Fitting an antibody to a helix-turn-helix domain

How does an antibody grip helices that mix oily side chains with charged ones? Leucine, isoleucine and phenylalanine invite close hydrophobic contact, while the acids and lysines among them need water or a polar partner. That is the problem posed by this target, a helix-turn-helix conjugative transposon-like domain-containing protein from Bacillota. Nothing here is measured in a lab: structures and outcomes alike are computed.

The target sequence: MSELYQLIREVQDGNDSSLIKFIHQLEPKVNRLLNQANYNDREDLRQELFLKIFLTAKKYKLDEVPDFEEFHRRIM

The starting antibody Fv: VH: EVQLVESGGGLVQPGGSLRLSCAASGFTFSDFSMHWVRQAPGKGLEWVGALDTKGDTDYNSNLKSRFTISRDTSKNTVYLQMNSLRAEDTAVYYCARGFPLPVLRLFNYWGQGTLVTVSS VL: DIQMTQSPSSLSASVGDRVTITCRASESIKKRLSWYQQKPGKAPKLLIYNADILYSGVPSRFSGSGSGTDFTLTISSLQPEDFATYYCKQGYNRVFTFGQGTKVEIK

Predicted starting complex, target first:
């Protein structure tokens, strides 16, 4: 079972330490996307992207869709 | 288990000073913002200020000249230093932990509070 | 600072009633609104965040709605343990502000 799958399950269960690990694992990809944004807008956009990622993770149906790679592609 | 325990409240004269402590356990202290929220007797909640994960502080604008938030990460403790105290500062002071997503700006764990009474 | 106005200031209701509490912001806060419950002598507890998302462990009879300036907390079937004061809080800017509270009393 992948570490990402475990983190998403723990985030769904309300584990805040796992949410922090989840954010840290996604930071390089989010920062890469943010390179396209104006410097002054980057932190606001970063926070909105992580909010969208979090809300998507809360709703993801791990038991109904066993393919974690699909979830990963959706948020990336 | 997340726990926040405030201490240091008591009776103090107007113009006096007091330092409150919030001892934190059950989480990685440096990963979360910490907040102080107060409630005067019979009144609503008022945000006092915060210390973020980088050590930067923000304050209620009416209080920032008199109140200072700091931390000791070796003791997992946040402090509220209150100076030039006034009768209207009489309140229960709560410590609260911020949620990991700052954009949501919410407090999901609270201590039980410590009472500060400012009276002659 | 953004002012948060709750109504009503208090209400009385019977067990089983549907209770609605409103919160209005002085300017748009998008969905950056949370609801807290406070029982006498206790610290507040988070109920709802981002206007309409139920916090973990909160009973499903609680719900929230709204965006912009107007927000609603609903208790679909009031229970004896719901006797409390309810606060909304905006988290849109650096300075956090709470509504003045709504005291819910059970008849």
């Amino acid at each position: 079972m992948s570490e990402l799958y475990q983190l998403i399950r723990e985030v769904q269960d309300g584990n805040d330490s796992s949410l922090i690990k989840f954010i840290h694992q996604l930071e390089p990809k989010v920062n890469r996307l943010l390179n396209q944004a104006n410097y002054n807008d980057r932190e606001d956009l970063r926070q909105e992207l992580f909010l969208k990622i979090f809300l998507t993770a809360k709703k993801y149906k791990l038991d109904e869709v066993p393919d974690f790679e699909e979830f990963h592609r959706r948020i990336m | 288990e997340v726990q926040l325990v405030e201490s240091g409240g008591g009776l103090v004269q107007p113009g006096g000073s007091l330092r409150l402590s919030c001892a934190a356990s059950g989480f990685t202290f440096s990963d979360f913002s910490m907040h102080w929220v107060r409630q005067a007797p019979g009144k609503g909640l008022e945000w006092v200020g915060a210390l973020d994960t980088k050590g930067d502080t923000d304050y209620n604008s009416n209080l920032k000249s008199r109140f200072t938030i700091s931390r000791d990460t070796s003791k997992n403790t946040v402090y509220l230093q209150m100076n030039s105290l006034r009768a209207e500062d009489t309140a229960v002071y709560y410590c609260a932990r911020g949620f990991p997503l700052p954009v949501l700006r919410l407090f999901n764990y609270w201590g039980q509070g410590t009472l500060v009474t400012v009276s002659s | 600072d953004i002012q948060m106005t709750q109504s009503p200031s208090s209400l009385s209701a019977s067990v089983g009633d549907r209770v609605t509490i409103t919160c209005r912001a002085s300017e748009s806060i998008k969905k950056r609104l949370s609801w807290y419950q406070q029982k006498p002598g206790k610290a507040p507890k988070l109920l709802i965040y981002n206007a309409d998302i139920l916090y973990s462990g909160v009973p499903s009879r609680f719900s929230g709605s709204g965006s912009g300036t107007d927000f609603t907390l609903t208790i679909s079937s009031l229970q004896p343990e719901d006797f409390a004061t309810y606060y909304c809080k905006q988290g849109y800017n650096r300075v956090f502000t709470f509504g003045q509270g709504t005291k819910v009393e059970i008849k």

Numbering runs sequentially along each chain. Antibody residues are marked heavy or light, and all others are the target's. Each mutant is made from, and compared with, the running best, initially the starting design.

What do heavy R to S at position 97, heavy F to L at 99 and light N to Q at 50 do for binding? In CDR-H3, heavy R97 forms a salt bridge with D16, and heavy F99 rests against L19 and F54. Light N50 grazes L51 and L55. The trio is predicted to impair binding. No reliable pose emerges; losing both a charge pair and an aromatic ring may be why.

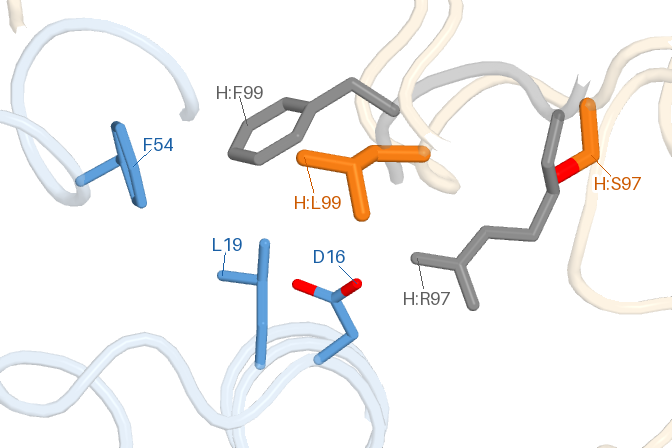
Heavy F to L at 99 and R to S at 97, with old side chains gray, new ones orange and the target's D16, L19 and F54 blue. Each close-up shows one of several predicted models, with close polar atoms joined by dashes; the text follows the consensus of the predictions, so the two can differ.

Does binding get better or worse with light Y to W at position 49? This framework tyrosine lies against F54. Worse, most likely. Tryptophan reaches L51 as well, but the pose shifts: light R32 gains Q47, while heavy F99 loses F54 and heavy P100 loses D16 and L19. The larger ring seems to unseat CDR-H3.

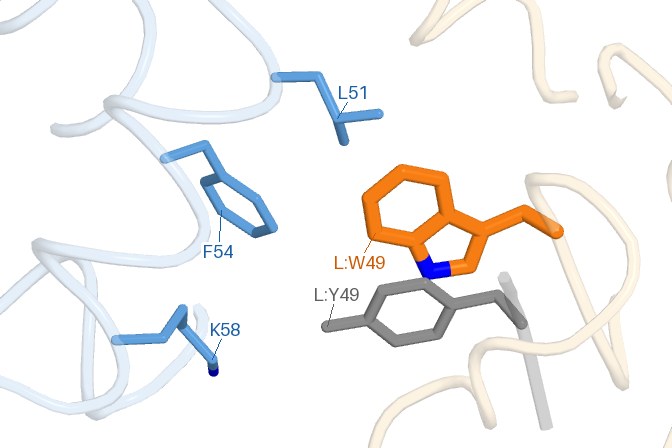
Light Y to W at 49, with L51, F54 and K58.

Is heavy P to E at position 100, with P to T at 102 and N to L at 108, a gain, a loss or neutral? Heavy P100 nestles against D16, L19 and I20, heavy P102 brushes Q47, and heavy N108 hydrogen-bonds to D16. A large predicted loss. The model cannot place the antibody with confidence. An acid beside D16 could be repelled, though the three effects cannot be separated.

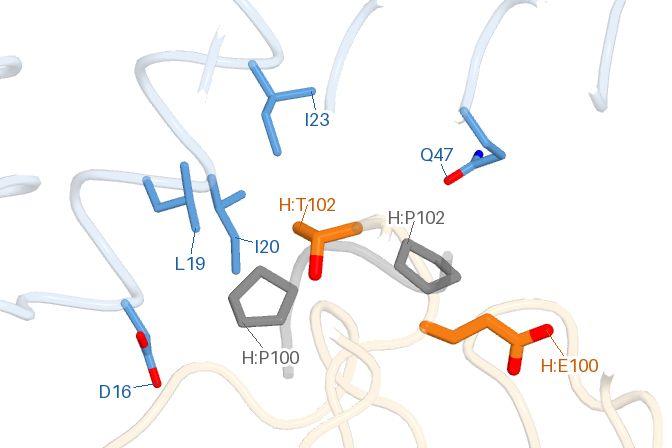
Heavy P to E at 100 and P to T at 102, laid onto the earlier pose, with D16, L19, I20 and Q47.

What happens to affinity with heavy F to A at position 99, light R to K at 32 and light Y to R at 49? Heavy F99 and light Y49 both touch F54, and light R32 pairs with E48. Predicted affinity falls sharply. The pose is too uncertain to read, but removing two rings from around F54 plausibly costs hydrophobic contact.

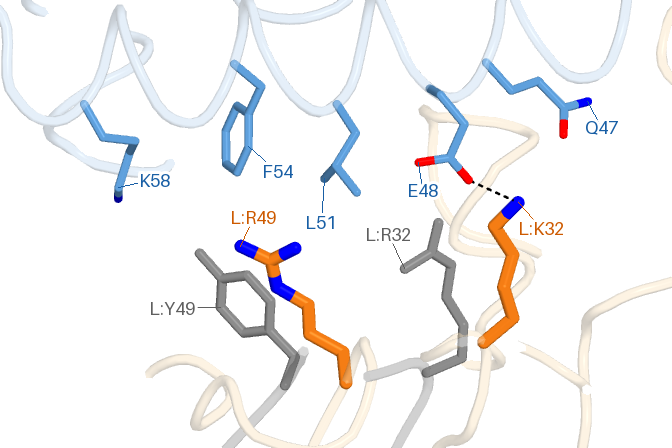
Light R to K at 32 and Y to R at 49, with E48, F54 and K58.

Does heavy F to Y at position 32, with V to I at 103, deserve a place on the panel? Heavy F32, in CDR-H1, covers D16 and I20, while heavy V103 meets Q47 and L51. Yes, it is predicted to bind better, and it becomes the running best. Tyrosine keeps the same partners, and isoleucine adds E48. Slightly larger side chains may fill the interface more fully, though neither is tested alone.

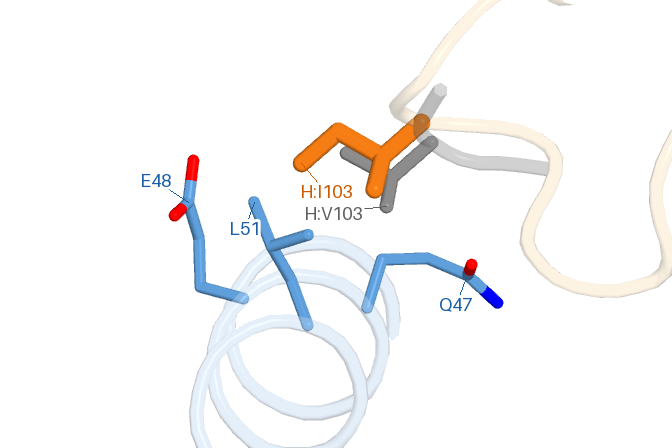
Heavy V to I at 103, with Q47, E48 and L51.

Should I welcome or worry about heavy F to Y at position 99 with P to T at 102? Heavy F99 now touches D16, L19 and F54, and heavy P102 skims Q47. Worry, as binding is predicted to worsen. Tyrosine keeps L19 and F54 but loses D16, and threonine still only skims Q47. The hydroxyl may fit poorly, or the loop may miss its rigid proline.

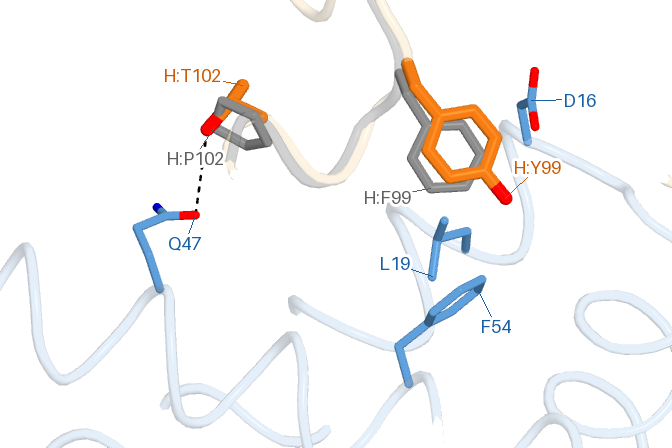
Heavy F to Y at 99 and P to T at 102, with D16, L19, Q47 and F54.

How do heavy F to M at position 99 and L to Y at 101 affect binding? Heavy F99 spans D16, L19 and F54, and heavy L101 sits among I23, F50 and F54. They impair it, by prediction. Methionine keeps only D16; tyrosine hydrogen-bonds to R46 but gives up F54. Heavy P100 also loses D16 and L19. The contacts gained apparently cannot repay the lost cover on L19 and F54.

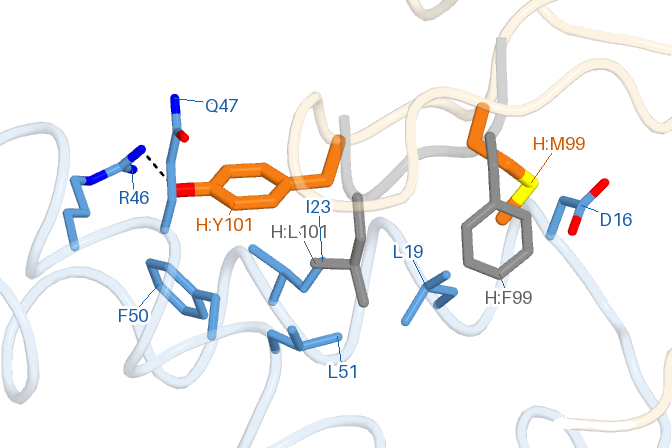
Heavy L to Y at 101 and F to M at 99, with D16, L19, I23, R46 and F50.

Is binding better or worse with heavy P to A at position 102, light I to E at 53 and light F to L at 96? Heavy P102 hardly meets Q47, light I53 in CDR-L2 leans on L55, and light F96 has no lasting target contact. Better, most likely, so all three join the running best. Glutamate keeps L55 and forms salt bridges with K58 and K59, while the other two gain no partners. Light Y49 adds a hydrogen bond to K58, and heavy L101 reaches L51. Charge pairing is the likeliest explanation, though it is not isolated.

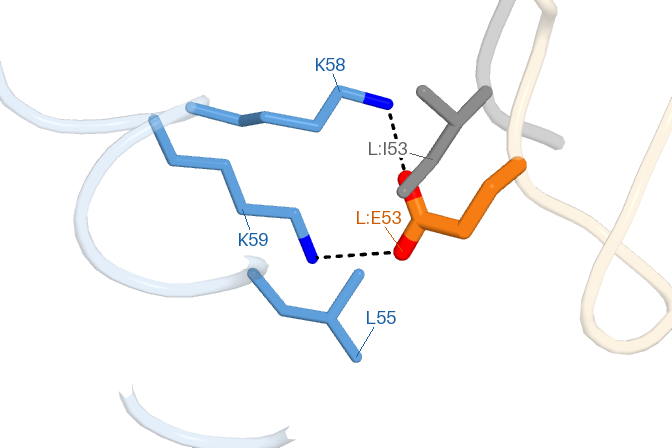
Light I to E at 53, with L55, K58 and K59.

Gain, loss or neutral: heavy P to G at position 100, heavy L to N at 104 and light N to P at 50? Heavy P100 contacts D16, L19 and I20, heavy L104 touches L51, and light N50 grazes L51 and L55. A large computed loss. No dependable pose results. Glycine may loosen the loop, and asparagine is a poor partner for an oily leucine.

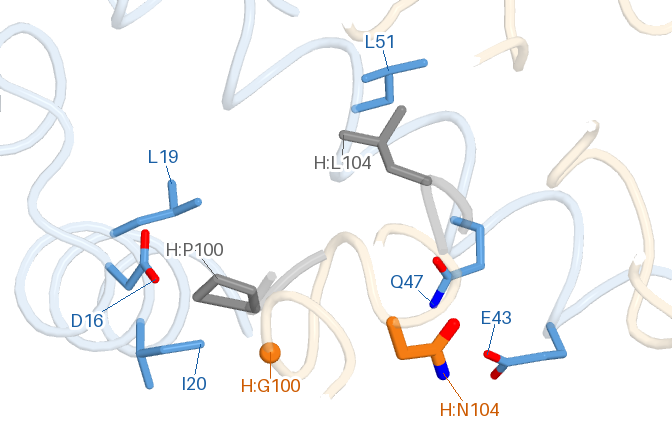
Heavy P to G at 100 and L to N at 104, with D16, L19, I20 and L51.

Where does affinity go with heavy P to D at position 100 and L to R at 104? The proline lies on D16, L19 and I20, and the leucine on L51. Expected affinity drops steeply. The pose is unresolved, but both replacements bring charge to hydrophobic surface, where shedding water is probably costly.

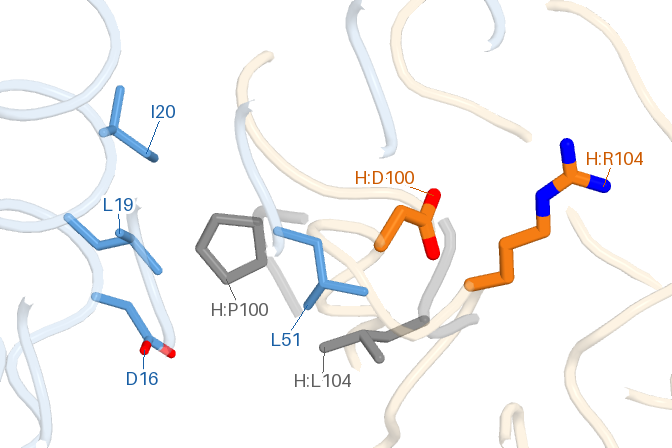
Heavy P to D at 100 and L to R at 104, laid onto the earlier pose, with D16, L19, I20 and L51.

Would skipping heavy N to K at position 108 mean missing a better binder? The asparagine hydrogen-bonds to D16. No, it is modelled to bind about the same, and the running best stands. Lysine forms a salt bridge with D16 and a hydrogen bond to the G14 backbone, and heavy L104 gains F54. However, heavy L101 loses L51 and light Y49 its bond to K58, so the changes may cancel.

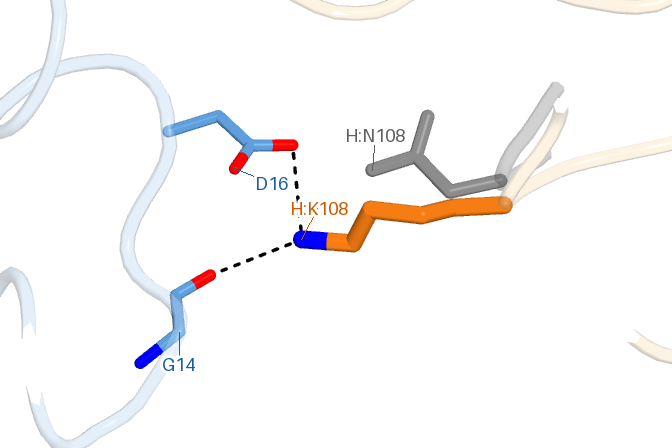
Heavy N to K at 108, with G14 and D16.

Should I welcome or worry about light K to R at position 30? This CDR-L1 lysine has no persistent target contact. Worry, since weaker binding is predicted. Arginine forms a salt bridge with E48 and heavy I103 gains F50, but heavy F99 loses D16 and heavy L101 loses L51 and F54. The new charge pair may draw CDR-H3 out of register.

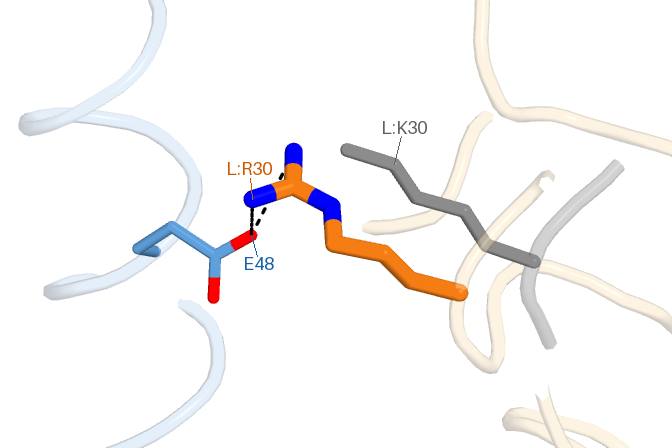
Light K to R at 30, with E48.

What do heavy P to H at position 100 and A to L at 102 do for binding? Heavy P100 fits against D16, L19 and I20, while heavy A102 only brushes Q47. They are predicted to impair it greatly. The pose shifts, histidine finds no stable partner, and leucine merely grazes Q47, F50 and L51. Heavy Y32, F99 and L101 each lose a contact, suggesting that the loop cannot seat this extra bulk.

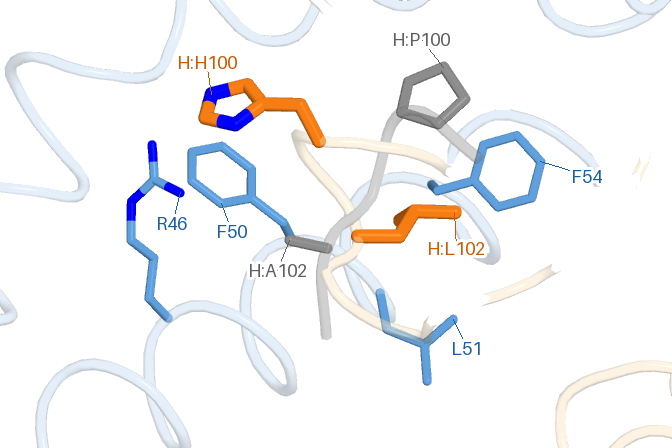
Heavy P to H at 100 and A to L at 102, with the old binder laid onto the new pose beside R46, F50, L51 and F54.

Does binding get better or worse with heavy N to T at position 108? The asparagine offers D16 a hydrogen bond. Most likely neither, so the running best is unchanged. Threonine scarcely reaches D16. Together with the lysine mutant, this suggests that bonding from here matters little, perhaps because heavy R97 already pairs with that acid.

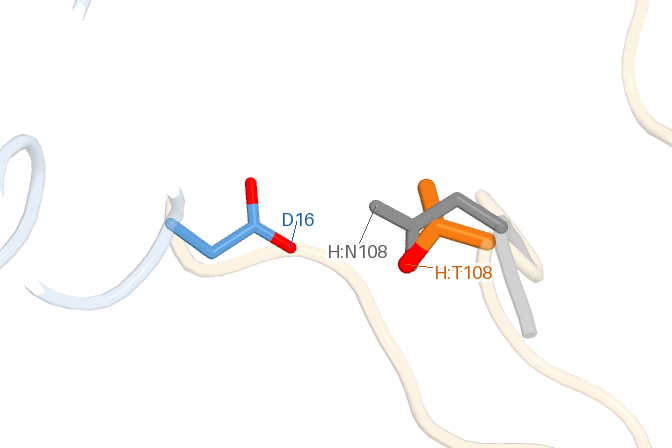
Heavy N to T at 108, with D16.

Are heavy F to Y at position 99, heavy P to N at 100 and light Y to N at 49 a gain, a loss or neutral? The heavy pair covers D16, L19, I20 and F54, and light Y49 touches F54 and hydrogen-bonds to K58. A large predicted loss. No trustworthy pose remains, plausibly because three residues on hydrophobic surface become more polar at once.

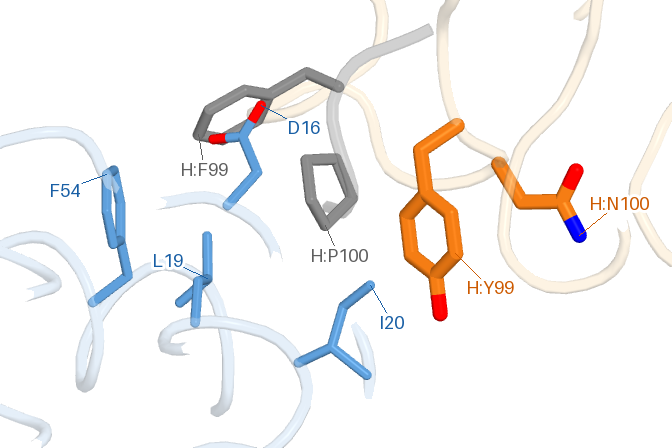
Heavy F to Y at 99 and P to N at 100, laid onto the earlier pose, with D16, L19, I20 and F54.

What happens to affinity with heavy F to N at position 99 alone? The ring contacts D16, L19 and F54. Computed affinity falls. Asparagine only grazes D16 and L19 and misses F54, although the light L54 backbone gains a hydrogen bond to K58. A small polar side chain seems unable to replace a broad nonpolar ring.

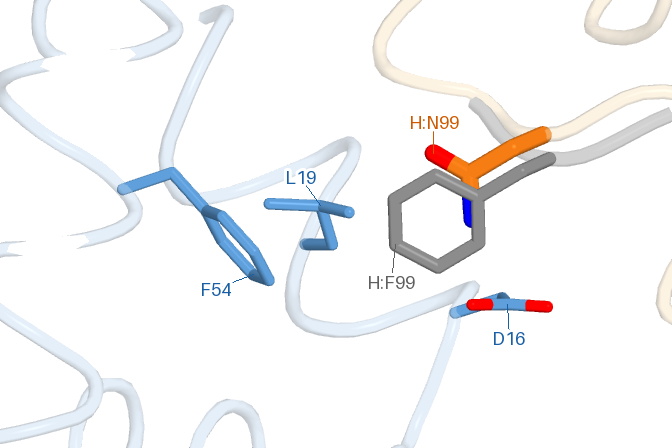
Heavy F to N at 99, with D16, L19 and F54.

Does heavy F to L at position 107 deserve a place on the panel? This CDR-H3 phenylalanine makes no steady contact with the target. Yes, it is predicted to bind better, and it becomes the running best. Leucine makes none either, so contacts do not explain the result; an effect on loop shape is only a guess.

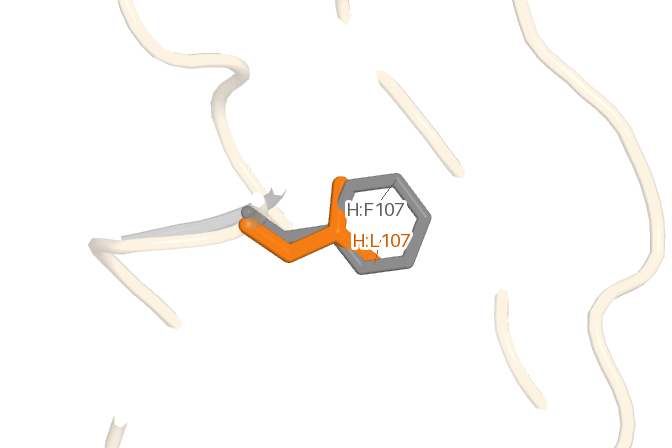
Heavy F to L at 107, with no target residue close enough to draw.

That mutant is the best overall, predicted to bind far better than the start, with a moderately confident interface. It carries heavy Y32, A102, I103 and L107, and light E53 and L96. In its model, heavy Y32 also hydrogen-bonds to the S17 backbone, and light E53 retains the salt bridge with K59.

The final design: VH: EVQLVESGGGLVQPGGSLRLSCAASGFTFSDYSMHWVRQAPGKGLEWVGALDTKGDTDYNSNLKSRFTISRDTSKNTVYLQMNSLRAEDTAVYYCARGFPLAILRLLNYWGQGTLVTVSS VL: DIQMTQSPSSLSASVGDRVTITCRASESIKKRLSWYQQKPGKAPKLLIYNADELYSGVPSRFSGSGSGTDFTLTISSLQPEDFATYYCKQGYNRVLTFGQGTKVEIK

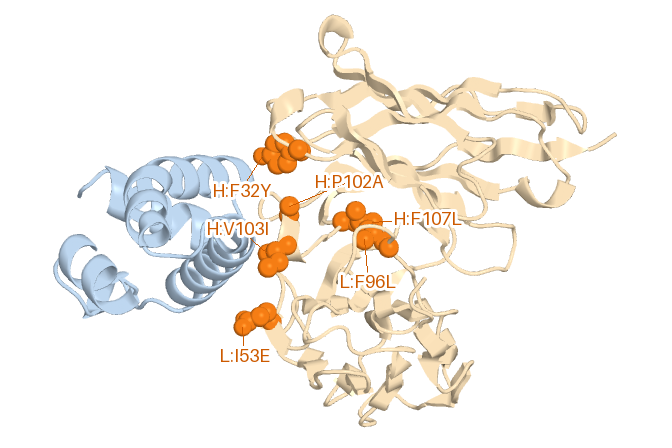
The final complex, with the target pale blue, the binder pale orange and side chains that differ from the start as orange spheres.

So what does this target want? The predictions favor a nonpolar CDR-H3 over L19, I20, I23, F50, L51 and F54: phenylalanine at heavy 99, compact proline at 100, leucines at 101 and 104, and isoleucine at 103, with tyrosines alongside at heavy 32 and light 49. Every mutant altering heavy F99 or P100 fares worse, though nearly all carry other replacements too. Around this core, the favored design matches charges, with heavy R97 at D16, light R32 at E48 and light E53 near K58 and K59. Heavy 108 tolerates asparagine, lysine or threonine, and leucine is favored at heavy 107 for unclear reasons.

The predictions argue against polar or charged replacements in the core, extra bulk at light 49, and new salt bridges or hydrogen bonds that come at the expense of CDR-H3's hydrophobic fit.